# Side-chain replacements in a nanobody against a ComGF protein

The target was a ComGF family competence protein from Erysipelothrix sp. HDW6A, possibly just one domain of it.

Target sequence: MTSLLLLSNSLLKVMLNTQVPTISQEELFKVQLLQSLSRASNIMYEDNEISYNYNNDVFVIKQHKSRIIREPGYEILLEGVLSFTANTNFVRVCAKDGCFEIE

The site comprised strand residues M44, E46, E49, S51, N53, D57 to V60, K62 and E71, together with loop residues N56, K65 and P72 to Y74. The binder was a 122-residue nanobody, numbered sequentially rather than by an antibody scheme.

Starting nanobody: QVQLAESGGGLVQAGGSLRLSCAASGRTFRIYAMGWFRQAPGKERDFVAGILWRSGKAYYADSVKGRFTITRDNYKNTLYLQMDSLKPEDTAVYYCKGHLTLRGESPLRKVWGQGTLVTVSS

Here is the predicted structure of the unmutated complex.
Amino acid sequence: MTSLLLLSNSLLKVMLNTQVPTISQEELFKVQLLQSLSRASNIMYEDNEISYNYNNDVFVIKQHKSRIIREPGYEILLEGVLSFTANTNFVRVCAKDGCFEIE
Amino acid sequence: QVQLAESGGGLVQAGGSLRLSCAASGRTFRIYAMGWFRQAPGKERDFVAGILWRSGKAYYADSVKGRFTITRDNYKNTLYLQMDSLKPEDTAVYYCKGHLTLRGESPLRKVWGQGTLVTVSS
Repeated sequence: MTSLLLLSNSLLKVMLNTQVPTISQEELFKVQLLQSLSRASNIMYEDNEISYNYNNDVFVIKQHKSRIIREPGYEILLEGVLSFTANTNFVRVCAKDGCFEIE
Repeated sequence: QVQLAESGGGLVQAGGSLRLSCAASGRTFRIYAMGWFRQAPGKERDFVAGILWRSGKAYYADSVKGRFTITRDNYKNTLYLQMDSLKPEDTAVYYCKGHLTLRGESPLRKVWGQGTLVTVSS
């Protein structure tokens, strides 16, 4: 029992220390955005900001500094953002390492 | 259109309290959310607190949680910030921000107030 746990811990340390990532922050952002919008109504795009209704409240997703945030709080959805483009056709996020889109 | 007017700023000693108000006025509008931001000299404008207008659900920056309370009065279209246990690092110009729609318009509007100065002396 104890020896198997020690081997598992050693293996886990190697896996955590390797460069192989689990889920990237960009993938987490994609999932969060799609989940938010799938539950939303009255989704609107203006000036690269997304506004939507959920339970009669209105939320806004926008870029502020190098972050994508959700208002009226200051919920950080993604860091390291150079640009955020949002319209009815796509959402595009660019960071130092490249860009990705969500349709 | 719609104007936001802050009031209640001033000079207070550390440990003291202040209450800020932000009144929304103008043509017919519907408020969805409001919030408080602050800007210390030489720094960027930072989030302090926000509130969903209909539900009253409140959000706070970690630096003010437990010391500040955001509230609103639906009938007066007025946002409040009760600031307790004030510290010198709370010194800033405090700005009110509103997320609202104008009568007959779909796009959400973001409106800022002019700011009110809060100075906390040690």

Every structure and binding outcome here was computed, not measured. Each variant was built on, and compared with, the best design so far, the incumbent. Replacements always refer to the nanobody, which at the outset could not be placed reliably on the target.

## G50P and K110P

Per the model, G50P in CDR2 with K110P in CDR3 probably impaired recognition of the target. Neither parent nor variant docked convincingly, so contacts offered no explanation, and the starting design remained the incumbent.

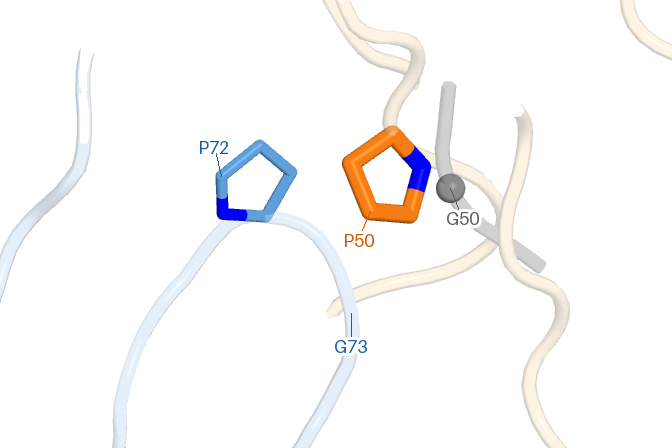
G50P near target P72 and G73, with the old side chain gray, the new one orange and target residues blue, as in all close-ups. Each close-up shows one of several predicted models, with close polar atoms joined by dashes; the text counts only contacts that most of the models share.

## A33V and H99Y

Our calculations indicated that A33V in CDR1 with H99Y in CDR3 disfavored complex formation. Both side chains grew, but the binding mode stayed unresolved and neither could be singled out. The pair was dropped.

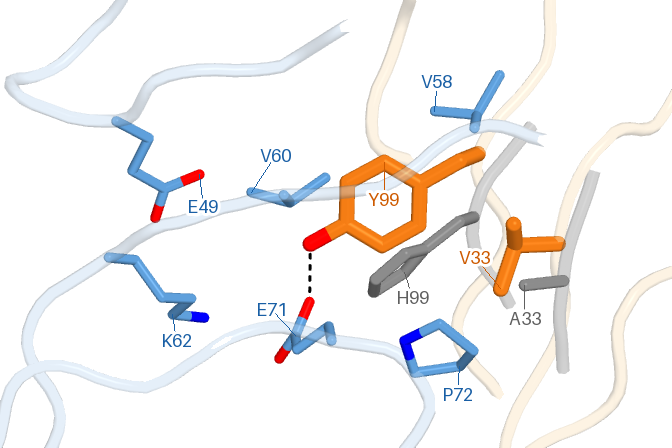
H99Y and A33V with target E49, V58, V60, K62, E71 and P72.

## L52V and L108N

The predicted verdict on L52V in CDR2 with L108N in CDR3 was reduced binding. Both removed hydrophobic surface, though without a trustworthy complex I could not tie the loss to that. Both leucines stayed.

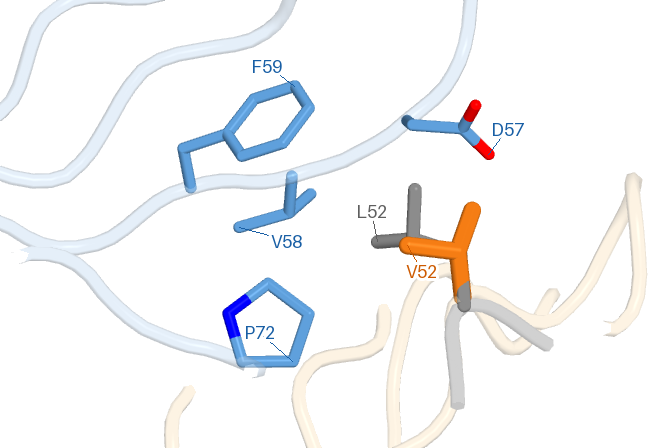
L52V with target D57, V58, F59 and P72.

## G50P

Bearing G50P alone, the nanobody was predicted to bind less strongly. There was again no interface to interpret. Proline restricts the backbone and removes its amide hydrogen, which may have suited this CDR2 position poorly, and glycine was retained.

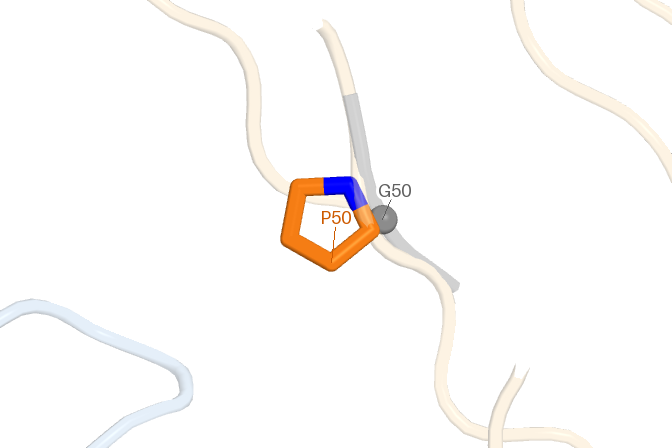
G50P, with the old binder superposed on the new pose and no target residue close enough to draw.

## G50N and R54K

G50N with R54K, both in CDR2, probably impaired recognition in the model. One added a polar side chain and the other exchanged one positive group for another. Docking remained uncertain, the cause could not be assigned, and neither was kept.

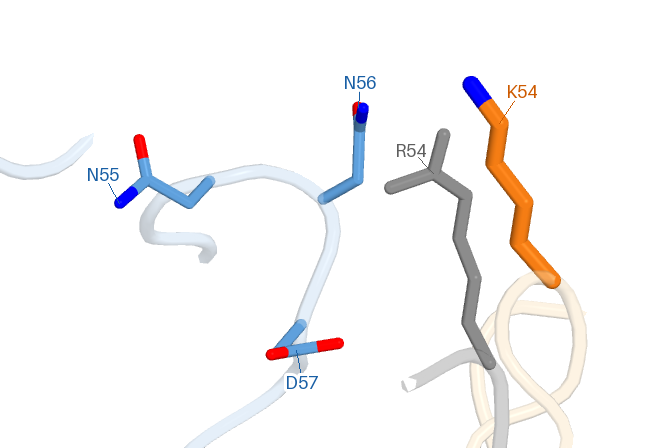
R54K with target N55, N56 and D57.

## Y32V

The calculations indicated that Y32V in CDR1 disfavored complex formation. A small branched side chain took the place of an aromatic ring, with no credible contacts to compare before or after. The starting design still stood.

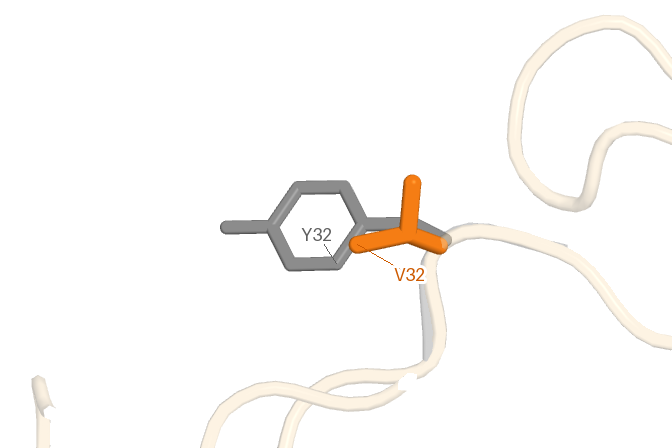
Y32V, with the old binder superposed on the new pose and no target residue near enough to show.

## Y32W

For Y32W, the computed verdict was greatly improved binding. A well-defined complex appeared, with the tryptophan lying against target D57 and V58. The broad indole presumably covered this stretch of strand better than tyrosine or valine could. This variant became the incumbent.

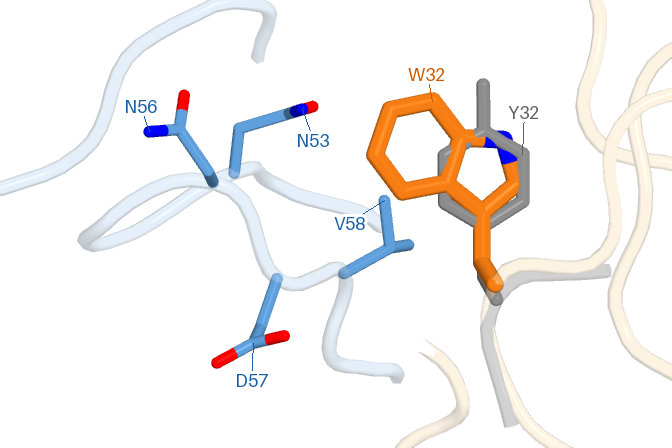
Y32W with target N53, N56, D57 and V58.

## H99F and S106D

Carrying H99F and S106D in CDR3, the nanobody was expected to bind much less strongly. H99 had rested on target V60 and E71 and hydrogen-bonded to E71. Phenylalanine kept the packing and reached target P72, but could not make that bond, and nanobody K110 came away from target V60.

Aspartate at 106, like serine, only grazed target M44. Its charge may have been unwelcome near target E46, but this pair could not separate the two effects. It was discarded.

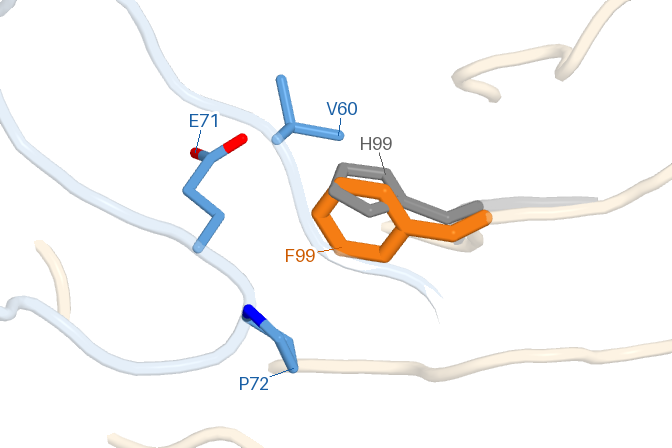
H99F with target V60, E71 and P72.

## K97L and S106G

Per the model, K97L with S106G, both in CDR3, probably impaired recognition severely, and the defined complex was lost. K97 had formed a salt bridge with target E71, despite lying close to the like charge of target K62. Leucine could not replace that bridge, while glycine may have loosened the loop. Neither was carried forward.

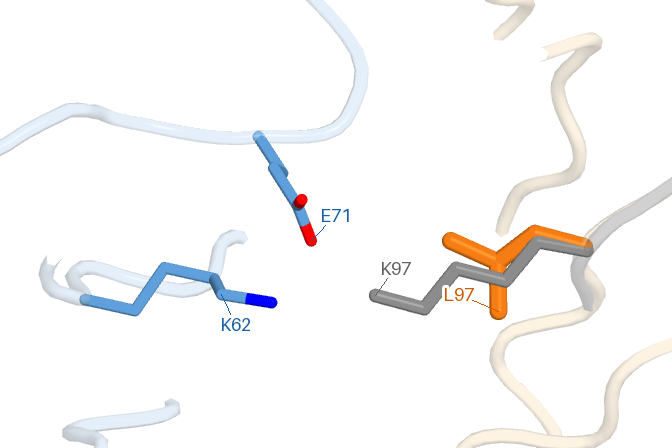
K97L with target K62 and E71, the variant superposed on the earlier design's pose.

## R54H and S106I

Our calculations had R54H with S106I disfavoring complex formation. R54 had hydrogen-bonded to the backbone of target N55, leaned on target N56 and formed a salt bridge with target D57. The shorter histidine engaged only N56, through packing and a hydrogen bond.

Isoleucine made fuller contact with target M44. In the framework, nanobody E44 gained a salt bridge to target K65, while nanobody R45 lost a backbone hydrogen bond to target H64. I suspected that the gains did not repay the loss of arginine's reach and charge. The incumbent held.

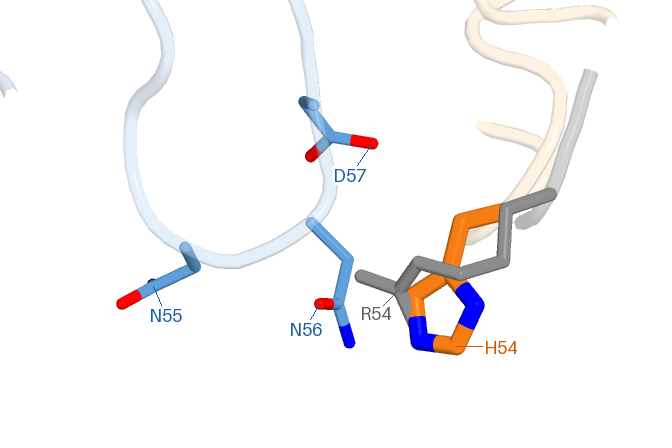
R54H with target N55, N56 and D57.

## H99F

The modelled verdict on H99F alone was reduced binding. The ring again met target V60, E71 and P72 at the price of the hydrogen bond to E71. Nanobody Y59 also lost contact with target P72, and nanobody K110 with target V60, so in this background the ring seemed to disturb its neighbors.

The loss was smaller than when S106D accompanied it, suggesting that the aspartate had carried its own cost. Histidine stayed.

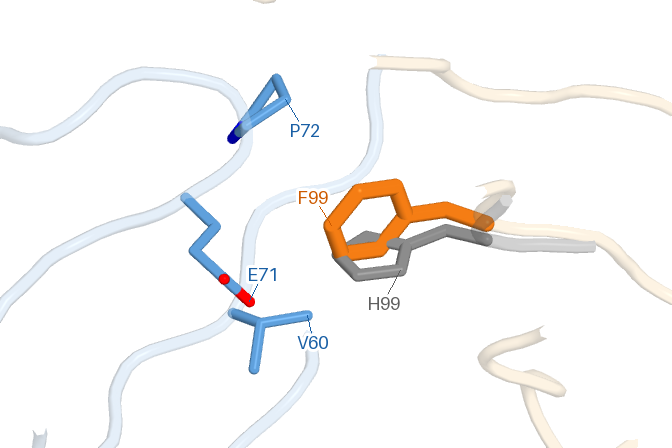
H99F with target V60, E71 and P72.

## W32K and L52V

With W32K and L52V, the nanobody was predicted to bind far less strongly, and it no longer docked reliably. W32 had covered target D57 and V58, and L52 had lain against target D57, F59 and P72. Losing the indole was a plausible cause, given what it had brought, but the shorter valine may have contributed. Both were rejected.

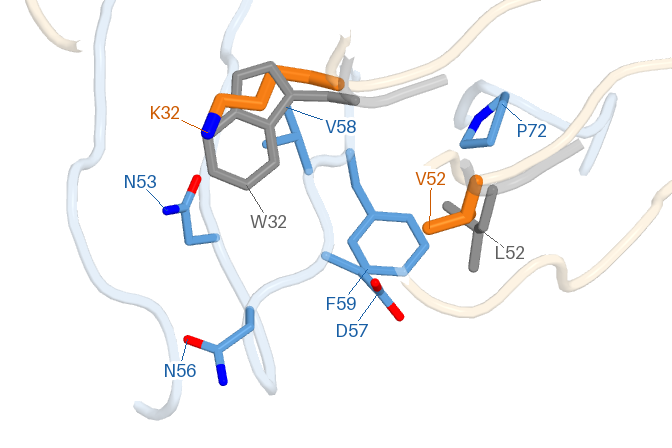
L52V and W32K with target N53, N56, D57, V58, F59 and P72.

## L52M and L108F

In the model, L52M with L108F probably impaired recognition by a wide margin. Methionine kept the same partners, target D57, F59 and P72. At 108, leucine had sat on target S51 and V58, and phenylalanine extended this to target Y52 and V60.

Elsewhere, nanobody D46 gained a hydrogen bond to target H64, but nanobody H99 lost both its bond and its packing with target E71, and nanobody E44 left target K65. The bulkier ring may have shifted the whole binder, although it was not tested alone. The incumbent was unchanged.

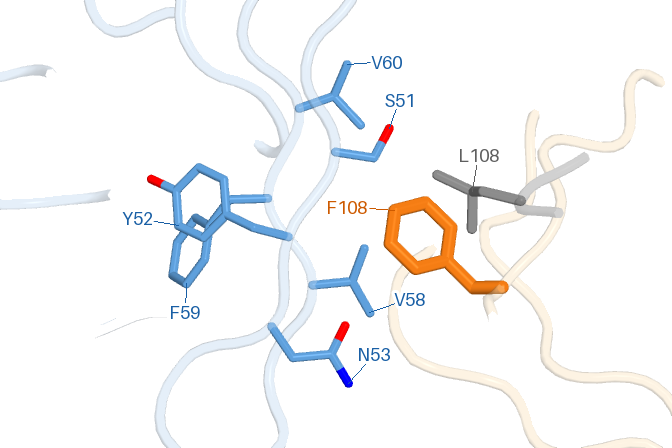
L108F with target S51, Y52, N53, V58, F59 and V60.

## L52V and K97D

The calculations indicated that L52V with K97D strongly disfavored complex formation, leaving no dependable binding mode. Aspartate put a negative charge where lysine had paired with target E71, and valine shortened the side chain that had reached target D57, F59 and P72. Either could have been responsible, and both were dropped.

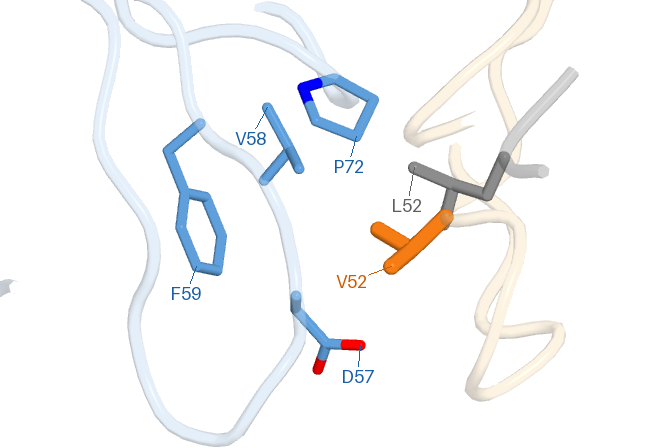
L52V with target D57, V58, F59 and P72.

## R54Y and Y59E

The predicted verdict on R54Y with Y59E, both in CDR2, was sharply reduced binding. The complex became indeterminate. Tyrosine could not reproduce arginine's salt bridge to target D57, and glutamate removed a ring that had lain over target P72 and G73, a turn with little to offer a charged group. The pair was not kept.

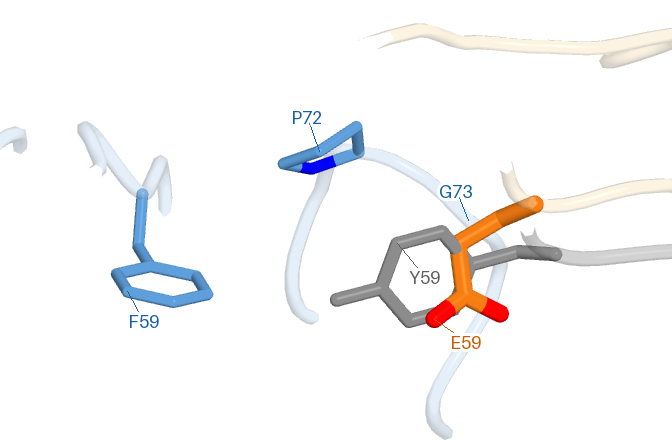
Y59E with target F59, P72 and G73.

## L52Q and P107F

Bearing L52Q in CDR2 and P107F in CDR3, the nanobody was predicted to bind more strongly. Glutamine gave up leucine's contact with target F59, kept target D57 and P72, and added a hydrogen bond to the backbone of target V58. An amide is well suited to an exposed strand backbone. Phenylalanine settled against target E46, whereas proline had only brushed that residue and target M44.

Nanobody S55 gained a hydrogen bond to target D57, and nanobody E44 a salt bridge to target K65. Against that, nanobody K110 left target V60 and approached the like-charged target K62, nanobody R45 lost its backbone bond to target H64, and nanobody H99 no longer packed against target E71, though it kept its hydrogen bond. Both replacements entered the new incumbent, with the credit undivided.

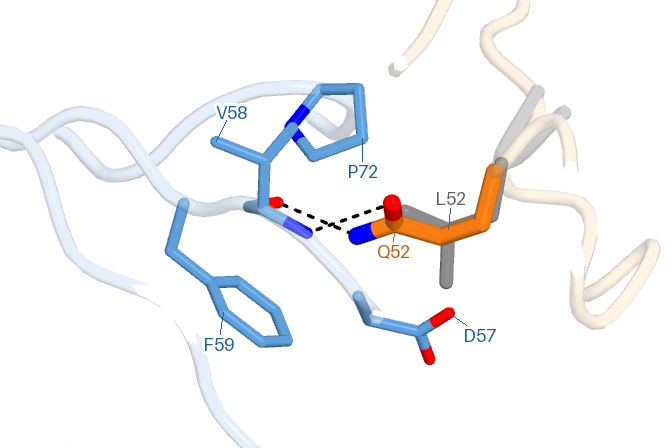
L52Q with target D57, V58, F59 and P72.

## G50I and Q52L

Per the model, G50I with the reversion Q52L probably impaired recognition greatly, and no reliable complex remained. G50 had just skimmed target P72, while Q52 had supplied the bond to the target V58 backbone. Because leucine at 52 had supported docking earlier, crowding by isoleucine seemed the likelier cause, though it was not isolated. The incumbent stood.

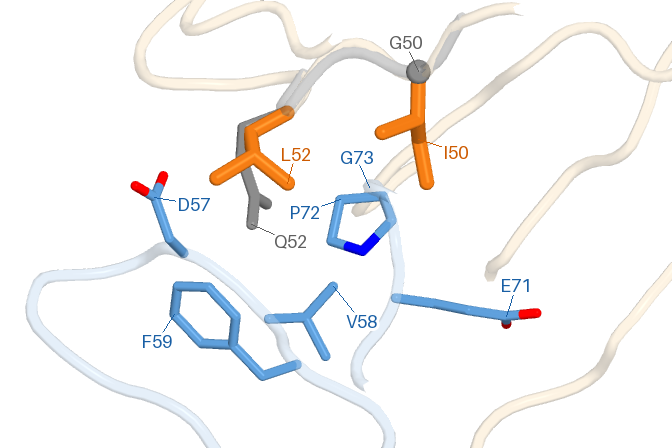
Q52L and G50I with target D57, V58, F59, E71, P72 and G73, the variant superposed on the earlier design's pose.

## K97H and F107G

Our calculations indicated that K97H with F107G was roughly neutral toward complex formation. Histidine made only marginal contact with target E71, giving up the salt bridge but also the repulsion from target K62, and these may have offset each other. Glycine scarcely reached target M44 and E46. Neither the bridge nor the ring appeared indispensable here, but with no gain the incumbent was retained.

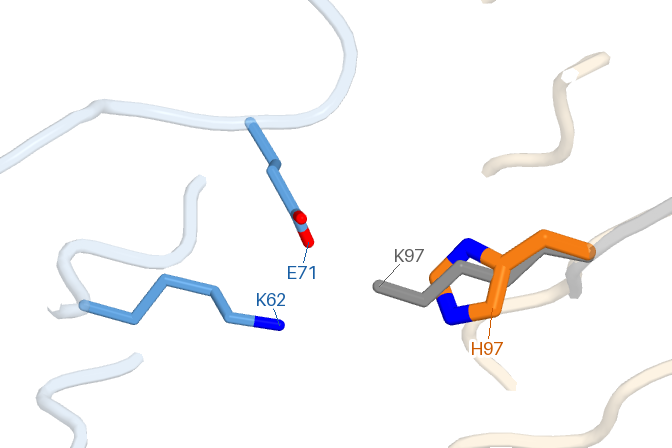
K97H with target K62 and E71.

## H99F and S106P

The computed verdict on H99F with S106P was improved binding. Phenylalanine exchanged the hydrogen bond to target E71 for packing against target V60, E71 and P72. Proline pressed against target M44, which serine had hardly reached, and may have stiffened CDR3. Nanobody K110 also escaped its unfavorable proximity to target K62.

H99F had been costly earlier, but in this incumbent the histidine had already lost its packing and so perhaps had less to give up. Proline might equally have driven the gain. Both were kept.

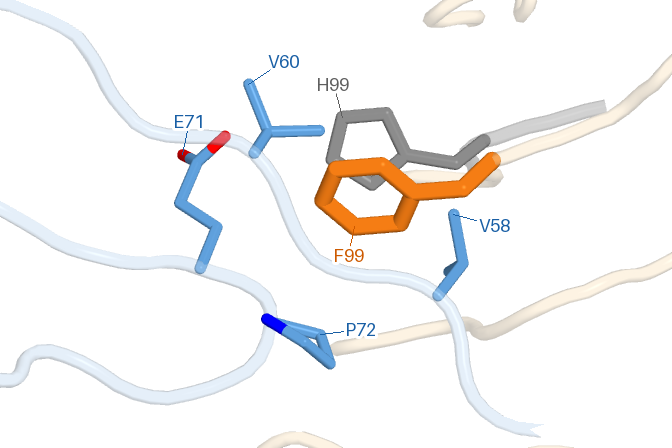
H99F with target V58, V60, E71 and P72.

## The resulting design

This last variant was the best overall, combining Y32W, L52Q, H99F, S106P and P107F. It had a confidently modelled interface and was predicted to bind far better than the start.

Final nanobody: QVQLAESGGGLVQAGGSLRLSCAASGRTFRIWAMGWFRQAPGKERDFVAGIQWRSGKAYYADSVKGRFTITRDNYKNTLYLQMDSLKPEDTAVYYCKGFLTLRGEPFLRKVWGQGTLVTVSS

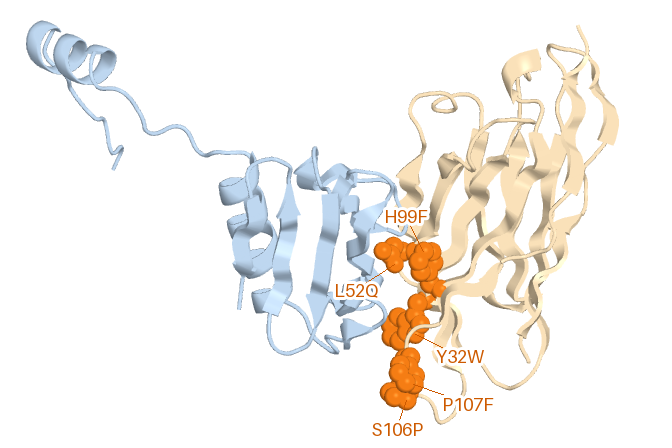
The whole final complex, with the target pale blue, the binder pale orange and side chains that differ from the start as orange spheres.

## What the predictions favored against this target

The clearest preference was for tryptophan at nanobody position 32, which finally covered target N53, N56 and V58. It was the only gain traced to a single replacement. In CDR2, the predictions favored glutamine at 52 to bond with the target V58 backbone, supported by S55 bonding to target D57 and R54 lying against target N56.

The target's P72 to Y74 loop was met by small or aromatic nonpolar groups, namely nanobody A33, F47, Y59 and F99, although phenylalanine at 99 was favored only in the later combination. In CDR3, L108 sat on target S51 and V58, P106 on target M44, and F107, apparently replaceable, on target E46. Complementary charges completed the interface, pairing nanobody E44 with target K65, nanobody K97 with target E71, and nanobody K110 with target E49.

The predictions argued against replacing G50, giving up the indole at 32 or the arginine at 54, shortening 52 to valine, enlarging 108, putting leucine at 97, or placing acids at 59, 97 or 106. Most of those warnings came from paired replacements, so they applied more firmly to the combinations than to any one side chain.